# Fitting a minibinder around a proline on a bacterial N-acetyltransferase domain

A proline sits in a surface loop of our target, a bacterial N-acetyltransferase domain-containing protein. Its rigid, nonpolar ring lies beside a helical patch, and an 82-residue minibinder is modelled across both. All structures and binding outcomes here are computed predictions, not measurements.

Target sequence: MTVEYTVIEKVPSAEAFCHLRVAAGMSPRPLEGARAGLPHSCYGVHILWQETPIAMGRIVGDGAINFDIVDVAVDPAHQGKGLGRLVMEKLVAWLDANAFDGAYVTLVADVPELYAKFGFESVRPESEGMARVWRTRSR

Starting binder: GRGLTLREYLEELYRIVARAKNRADQRELKMLLIDFMAIAKTAEQFEAAYELFEIIYYDLEEVSPEDIAEYLAALDKLERAL

The proline is target P28, surrounded by Y50, E54, Y57 and Y58 from the binder's third helix. On that same helix, F46 and E47 face the target's helices, while I34 and M37 on the binder's second helix meet target H19. Each variant is made from, and compared with, the best design so far, called the template. Replacements are always in the binder.

## A43N + D59N

With A43N + D59N, predicted binding is weaker. On helix 3, A43 only grazes target E15, whereas the longer asparagine rests against target L31. Binder M37 meanwhile loses target H19, which may outweigh the new contact. Position 59, in a loop, has no lasting contact in either form.

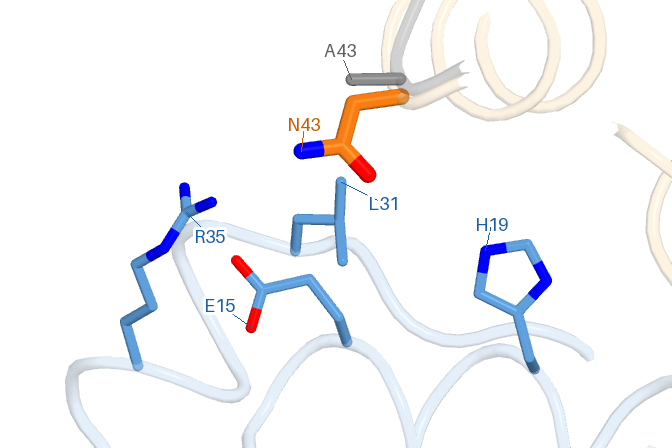
A43N near target E15, H19, L31 and R35, with the old binder overlaid on the new pose; the old side chain is gray, the new one orange and target residues blue. Only one of the repeated predictions is pictured each time, with dashes for its possible hydrogen bonds; the text follows the consensus of the predictions, so the two can differ.

## E54D + D59Q

The pair E54D + D59Q is predicted to be severely damaging. Binder E54 lies against target P28 in the template, and D59 has no stable partner. Aspartate keeps the charge but shortens the reach, a possible handicap, though the variant cannot be placed reliably enough to tell.

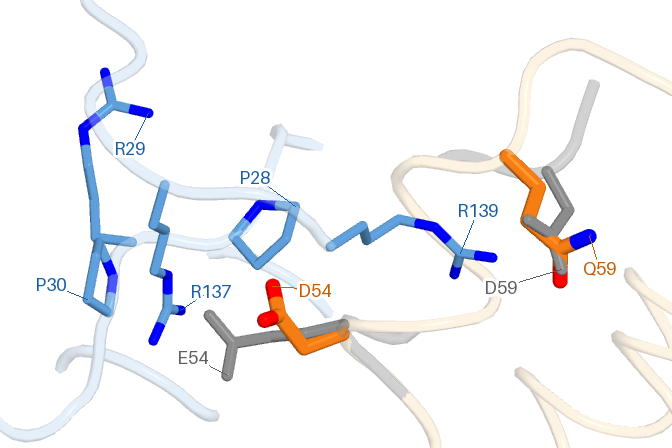
E54D + D59Q overlaid on the earlier pose, near target P28, R29, P30, R137 and R139.

## M37S + Y50V

Predicted binding is much weaker for M37S + Y50V. In the template, M37 touches target H19, while Y50 nestles among target C18, P28, R29 and L31 and hydrogen-bonds to the R29 backbone. Both replacements remove bulk, and valine's side chain cannot make that bond, which may be why no convincing complex emerges.

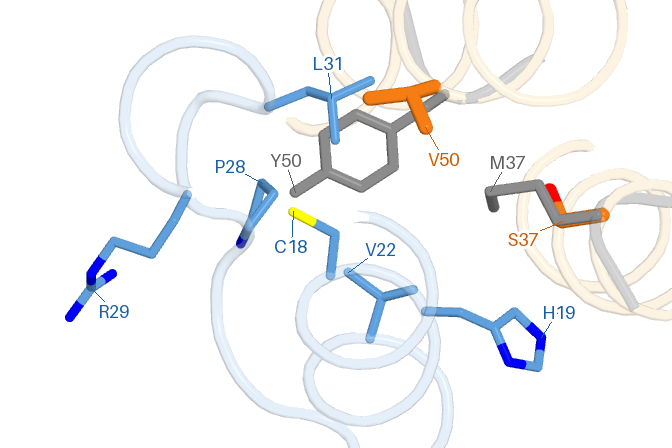
M37S + Y50V overlaid on the earlier pose, with target C18, H19, V22, P28, R29 and L31.

## I34Y + A38Y

Putting tyrosines on helix 2 with I34Y + A38Y is predicted to be very damaging. Binder I34 normally fits against target V22 and A23, its backbone hydrogen-bonded to target H19, which binder A38 just brushes. The large rings may crowd this close approach, but the variant's position is too uncertain to confirm it.

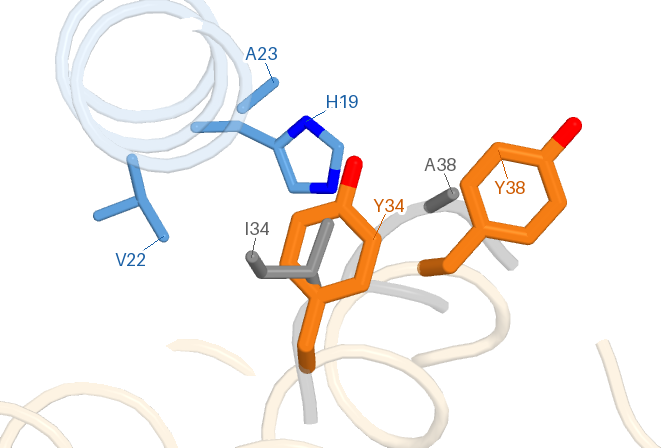
I34Y + A38Y beside target H19, V22 and A23.

## A38I + Y50A

A38I + Y50A makes predicted binding far weaker, with no dependable arrangement on the target. Isoleucine adds bulk near target H19, and alanine removes the ring and hydroxyl that engage the target's proline loop. Losing Y50 is the likelier cause, although the replacements are not tested apart.

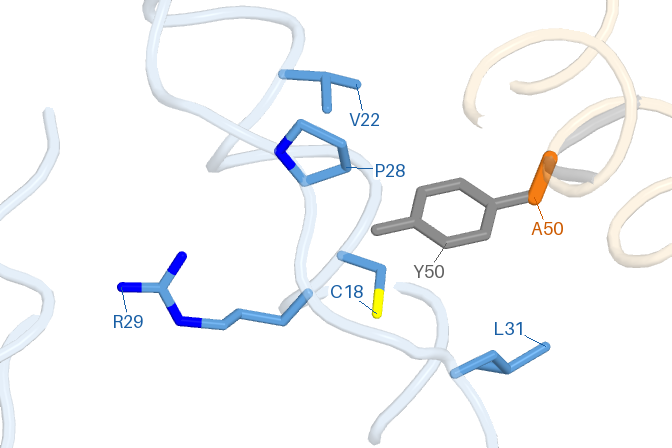
Y50A overlaid on the earlier pose, among target C18, V22, P28, R29 and L31.

## E54D + Y58F

The conservative pair E54D + Y58F is predicted to be damaging. Both original residues touch target P28. In the variant the binder shifts: D54 forms a salt bridge and a backbone hydrogen bond with target R135, which F58 skims. Binder I34 leaves target H19, V22 and A23 for P28. The new salt bridge apparently does not repay the loss of the original fit.

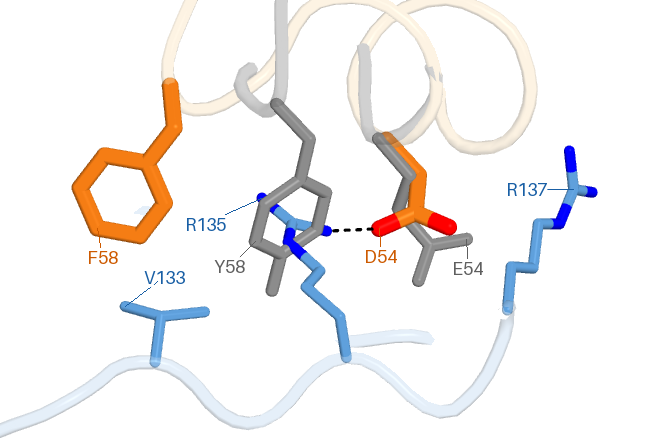
E54D + Y58F near target V133, R135 and R137, with the old binder overlaid on the new pose.

## A43V + E54Y

With A43V + E54Y, predicted binding is stronger, and this variant becomes the template. Where E54 touches only target P28, tyrosine extends along P28, R29 and P30. Binder V43 stays peripheral, brushing target R35 as well as E15. Broader coverage of the loop is a plausible explanation, but either replacement could contribute.

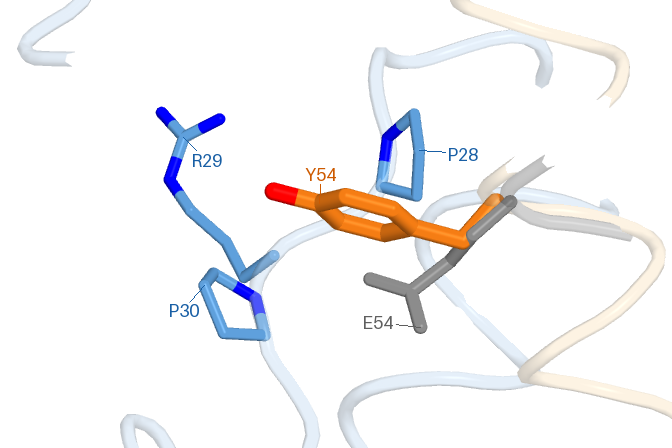
E54Y beside target P28, R29 and P30.

## M37F + E47K

M37F + E47K is predicted to be highly damaging. The template's E47 touches target L31 and forms a salt bridge with target R35, although it also lies near the negative target E32. Lysine reverses that charge, while phenylalanine puts a rigid ring where flexible M37 meets target H19. Either could disturb the fit, and no trustworthy complex is available to distinguish them.

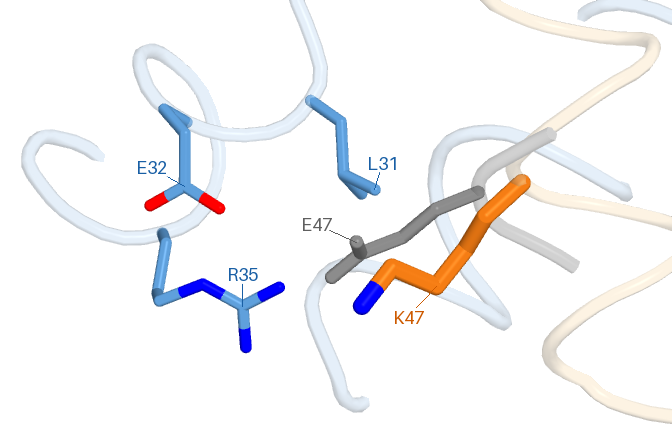
E47K near target L31, E32 and R35.

## M37L + F46N

Predicted binding becomes much weaker with M37L + F46N. Leucine keeps target H19 and adds V22. Asparagine, however, only skims target E15, where F46 covers E15, H19 and L31. The binder shifts, and its I34 loses target A23 and the hydrogen bond to H19. This suggests that the F46 ring helps seat the binder on the helical patch.

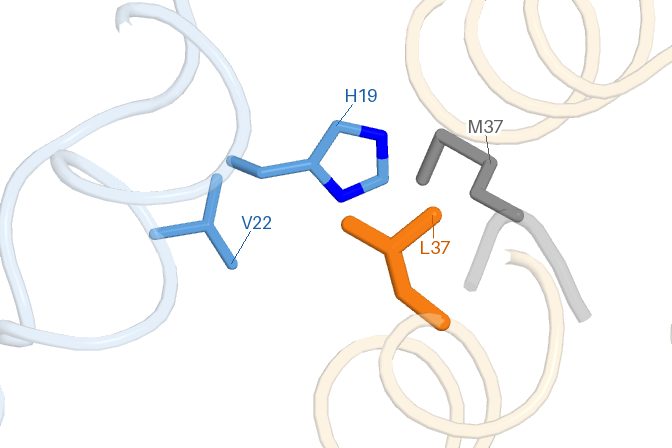
M37L beside target H19 and V22, with the old binder overlaid on the new pose.

## V43S + Y54V

V43S + Y54V is predicted to be advantageous, and both replacements enter the template. Serine's hydroxyl turns a glancing contact with target E15 into a hydrogen bond. Valine gives up target R29 and P30 but keeps P28, a natural partner for a small nonpolar side chain. Broad loop coverage from position 54 therefore seems dispensable, though the gain cannot be assigned to either change alone.

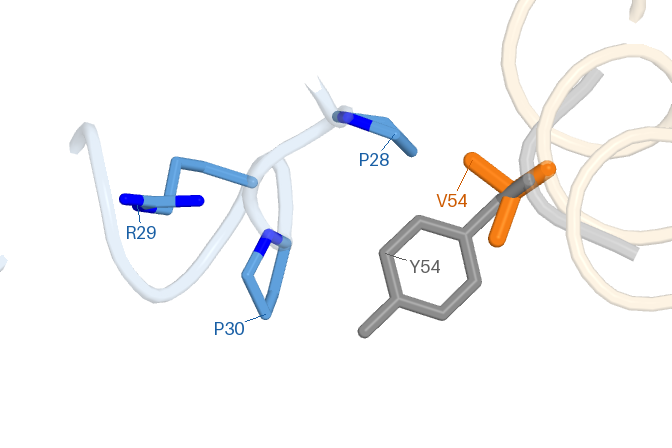
Y54V beside target P28, R29 and P30.

## L33M + V54Y

For L33M + V54Y, predicted binding is weaker. Position 33 on helix 2 makes no sustained target contact before or after. The returning tyrosine touches only target P28, just as valine does, and binder F46 gains target L31. These contacts do not explain the decline.

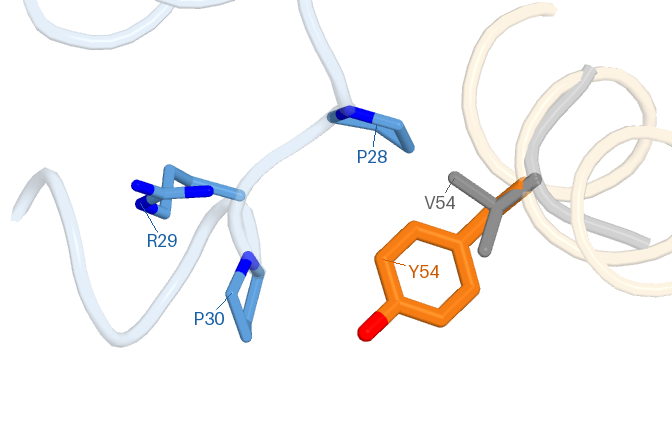
V54Y near target P28, R29 and P30.

## S43N + Y50F

S43N + Y50F leaves predicted binding far weaker and the binder's placement unresolved. Asparagine replaces the serine bonded to target E15, while phenylalanine keeps the Y50 ring but lacks the hydroxyl that reaches the target R29 backbone. Disturbing these hydrogen bonds together could account for such a large effect from modest changes.

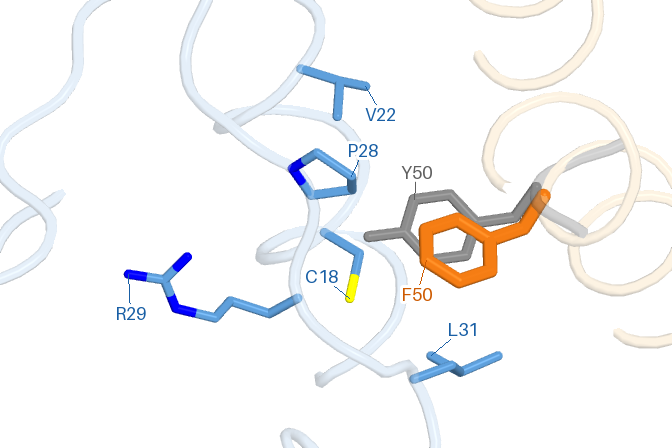
Y50F overlaid on the earlier pose, among target C18, V22, P28, R29 and L31.

## F46Q + Y57M

The combination F46Q + Y57M is predicted to be severely damaging. In the template, F46 leans on target E15 and H19, and Y57 covers target S27 and P28. The variant has no credible docked position, perhaps because flexible chains substitute poorly for flat rings at both ends of the interface.

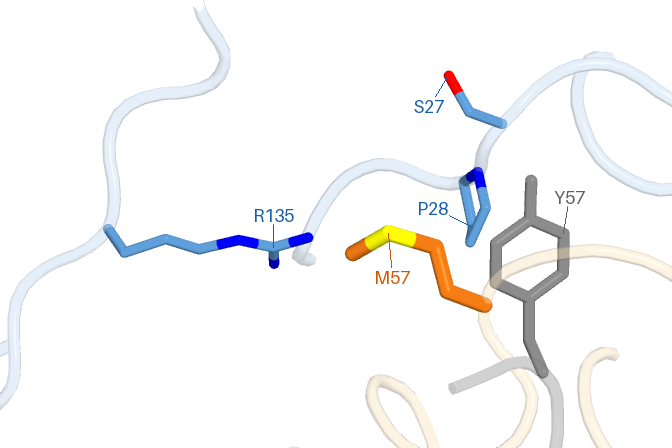
Y57M near target S27, P28 and R135.

## Y57F + Y58G

Predicted binding is much weaker after Y57F + Y58G. Both tyrosines originally touch target P28. Now G58 has no steady partner, and F57 lies against target R135, R137, S138 and R139. As the binder moves, its I34 and M37 abandon target H19 and reach P28. The tyrosines may help hold the original alignment, and glycine may also loosen the helix.

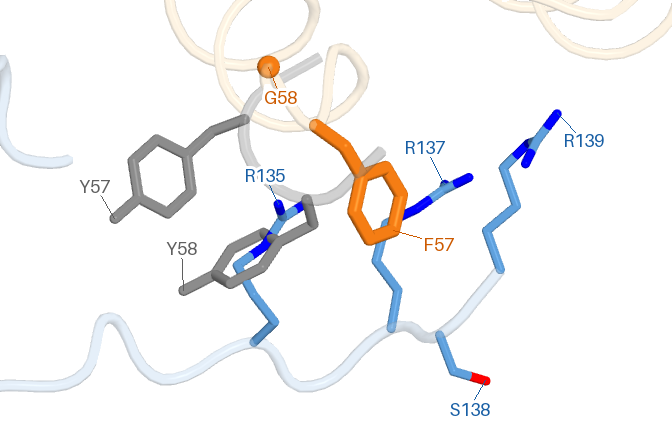
Y57F + Y58G near target R135, R137, S138 and R139, with the old binder overlaid on the new pose.

## M37S + F46Q

M37S + F46Q is predicted to be very damaging, and yields no well-defined complex. Binder M37 and F46 both rest against target H19, with F46 also meeting E15. Swapping them for polar side chains probably strips away the nonpolar surface that accommodates the histidine ring.

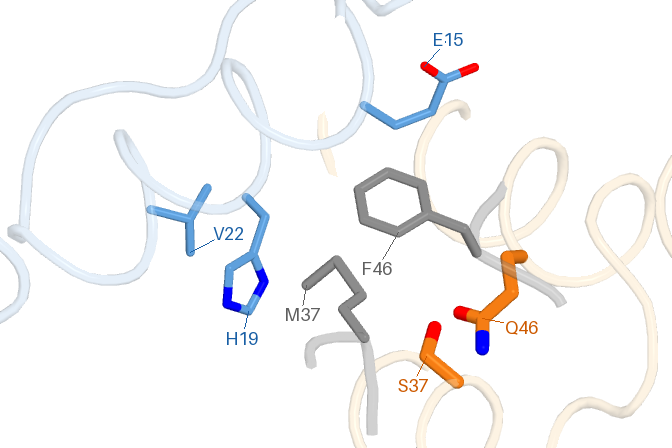
M37S + F46Q beside target E15, H19 and V22.

## S43Y + E47R

S43Y + E47R is predicted to be tolerated, with about the same result as the template, which is retained. The hydrogen bond to target E15 and the salt bridge to target R35 disappear. In exchange, Y43 spreads over target E15, L31 and R35, while binder R47 keeps L31 and F46 gains it. Added packing, and removal of a negative charge near target E15, may balance the losses.

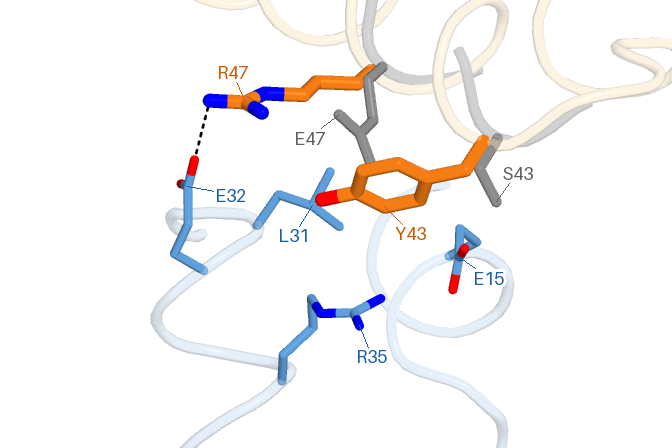
S43Y + E47R near target E15, L31, E32 and R35.

## A38D + Y58W

With A38D + Y58W, predicted binding is weaker. Aspartate makes fuller contact with target H19 than alanine does, but tryptophan only grazes target P28 and V133, where Y58 sits snugly against the proline. A looser fit there, or the cost of partly burying a charge at position 38, could be responsible.

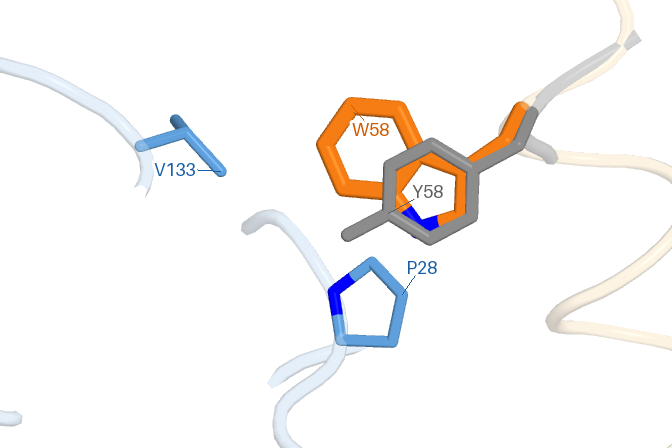
Y58W beside target P28 and V133.

## Y50F + Y57V

Y50F + Y57V makes predicted binding far weaker, with no reliable placement. The hydroxyl bonded to the target R29 backbone is removed, along with the ring over target S27 and P28. Both changes plausibly loosen the hold on the same loop.

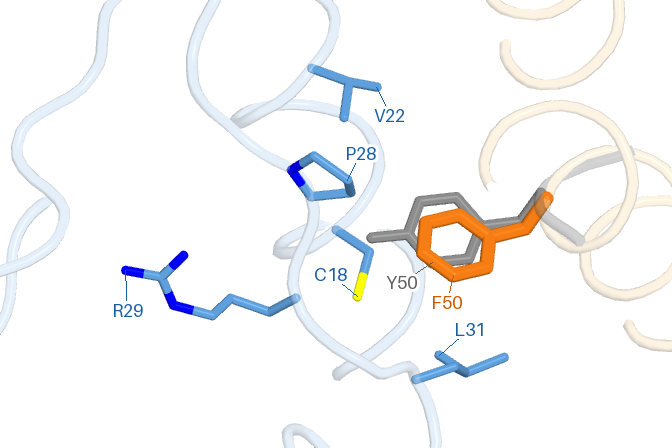
Y50F overlaid on the earlier pose, with target C18, V22, P28, R29 and L31.

## The final design: A43S + E54V

The best design overall comes from the V43S + Y54V variant and differs from the start by A43S + E54V. Its predicted binding is much stronger than the starting binder's, and its interface is modelled with confidence.

Final binder: GRGLTLREYLEELYRIVARAKNRADQRELKMLLIDFMAIAKTSEQFEAAYELFVIIYYDLEEVSPEDIAEYLAALDKLERAL

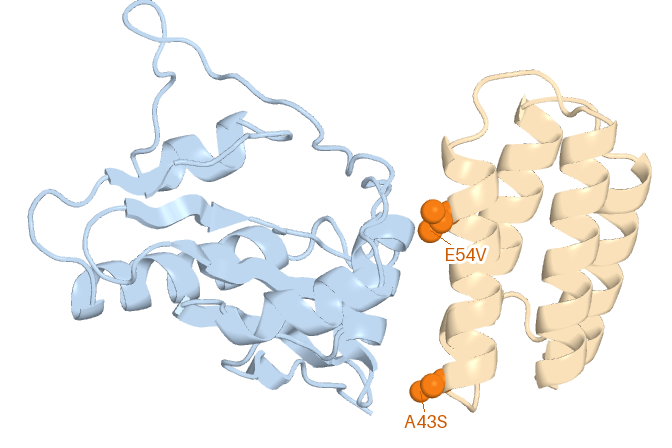
The final complex, with the target pale blue, the binder pale orange and the side chains changed by A43S + E54V as orange spheres.

## What this target wants from a binder

At the proline loop, the predictions favor tyrosines at binder positions 50, 57 and 58, supported by the untested F53. Y50 offers both a ring for packing and a hydroxyl for the target R29 backbone. Every variant replacing it fares much worse, even with phenylalanine, although each also carries another change.

On the helical patch, they favor nonpolar I34, M37 and F46 around target H19, with a small alanine at binder position 38. The best pairing at the adjustable positions is S43, hydrogen-bonded to target E15, and compact V54 against target P28. Binder E47 pairs with target R35, but that salt bridge appears negotiable, since arginine is tolerated alongside Y43.

Because replacements come in pairs, the cautions are inferences too. The predictions argue against removing the aromatic rings at positions 46, 50, 57 and 58, crowding helix 2 with bulky side chains, or placing aspartate at 54. New contacts toward target R135 are no substitute for the original fit: the variants that drift that way lose binder I34's hydrogen bond to target H19, and their predicted binding is weaker.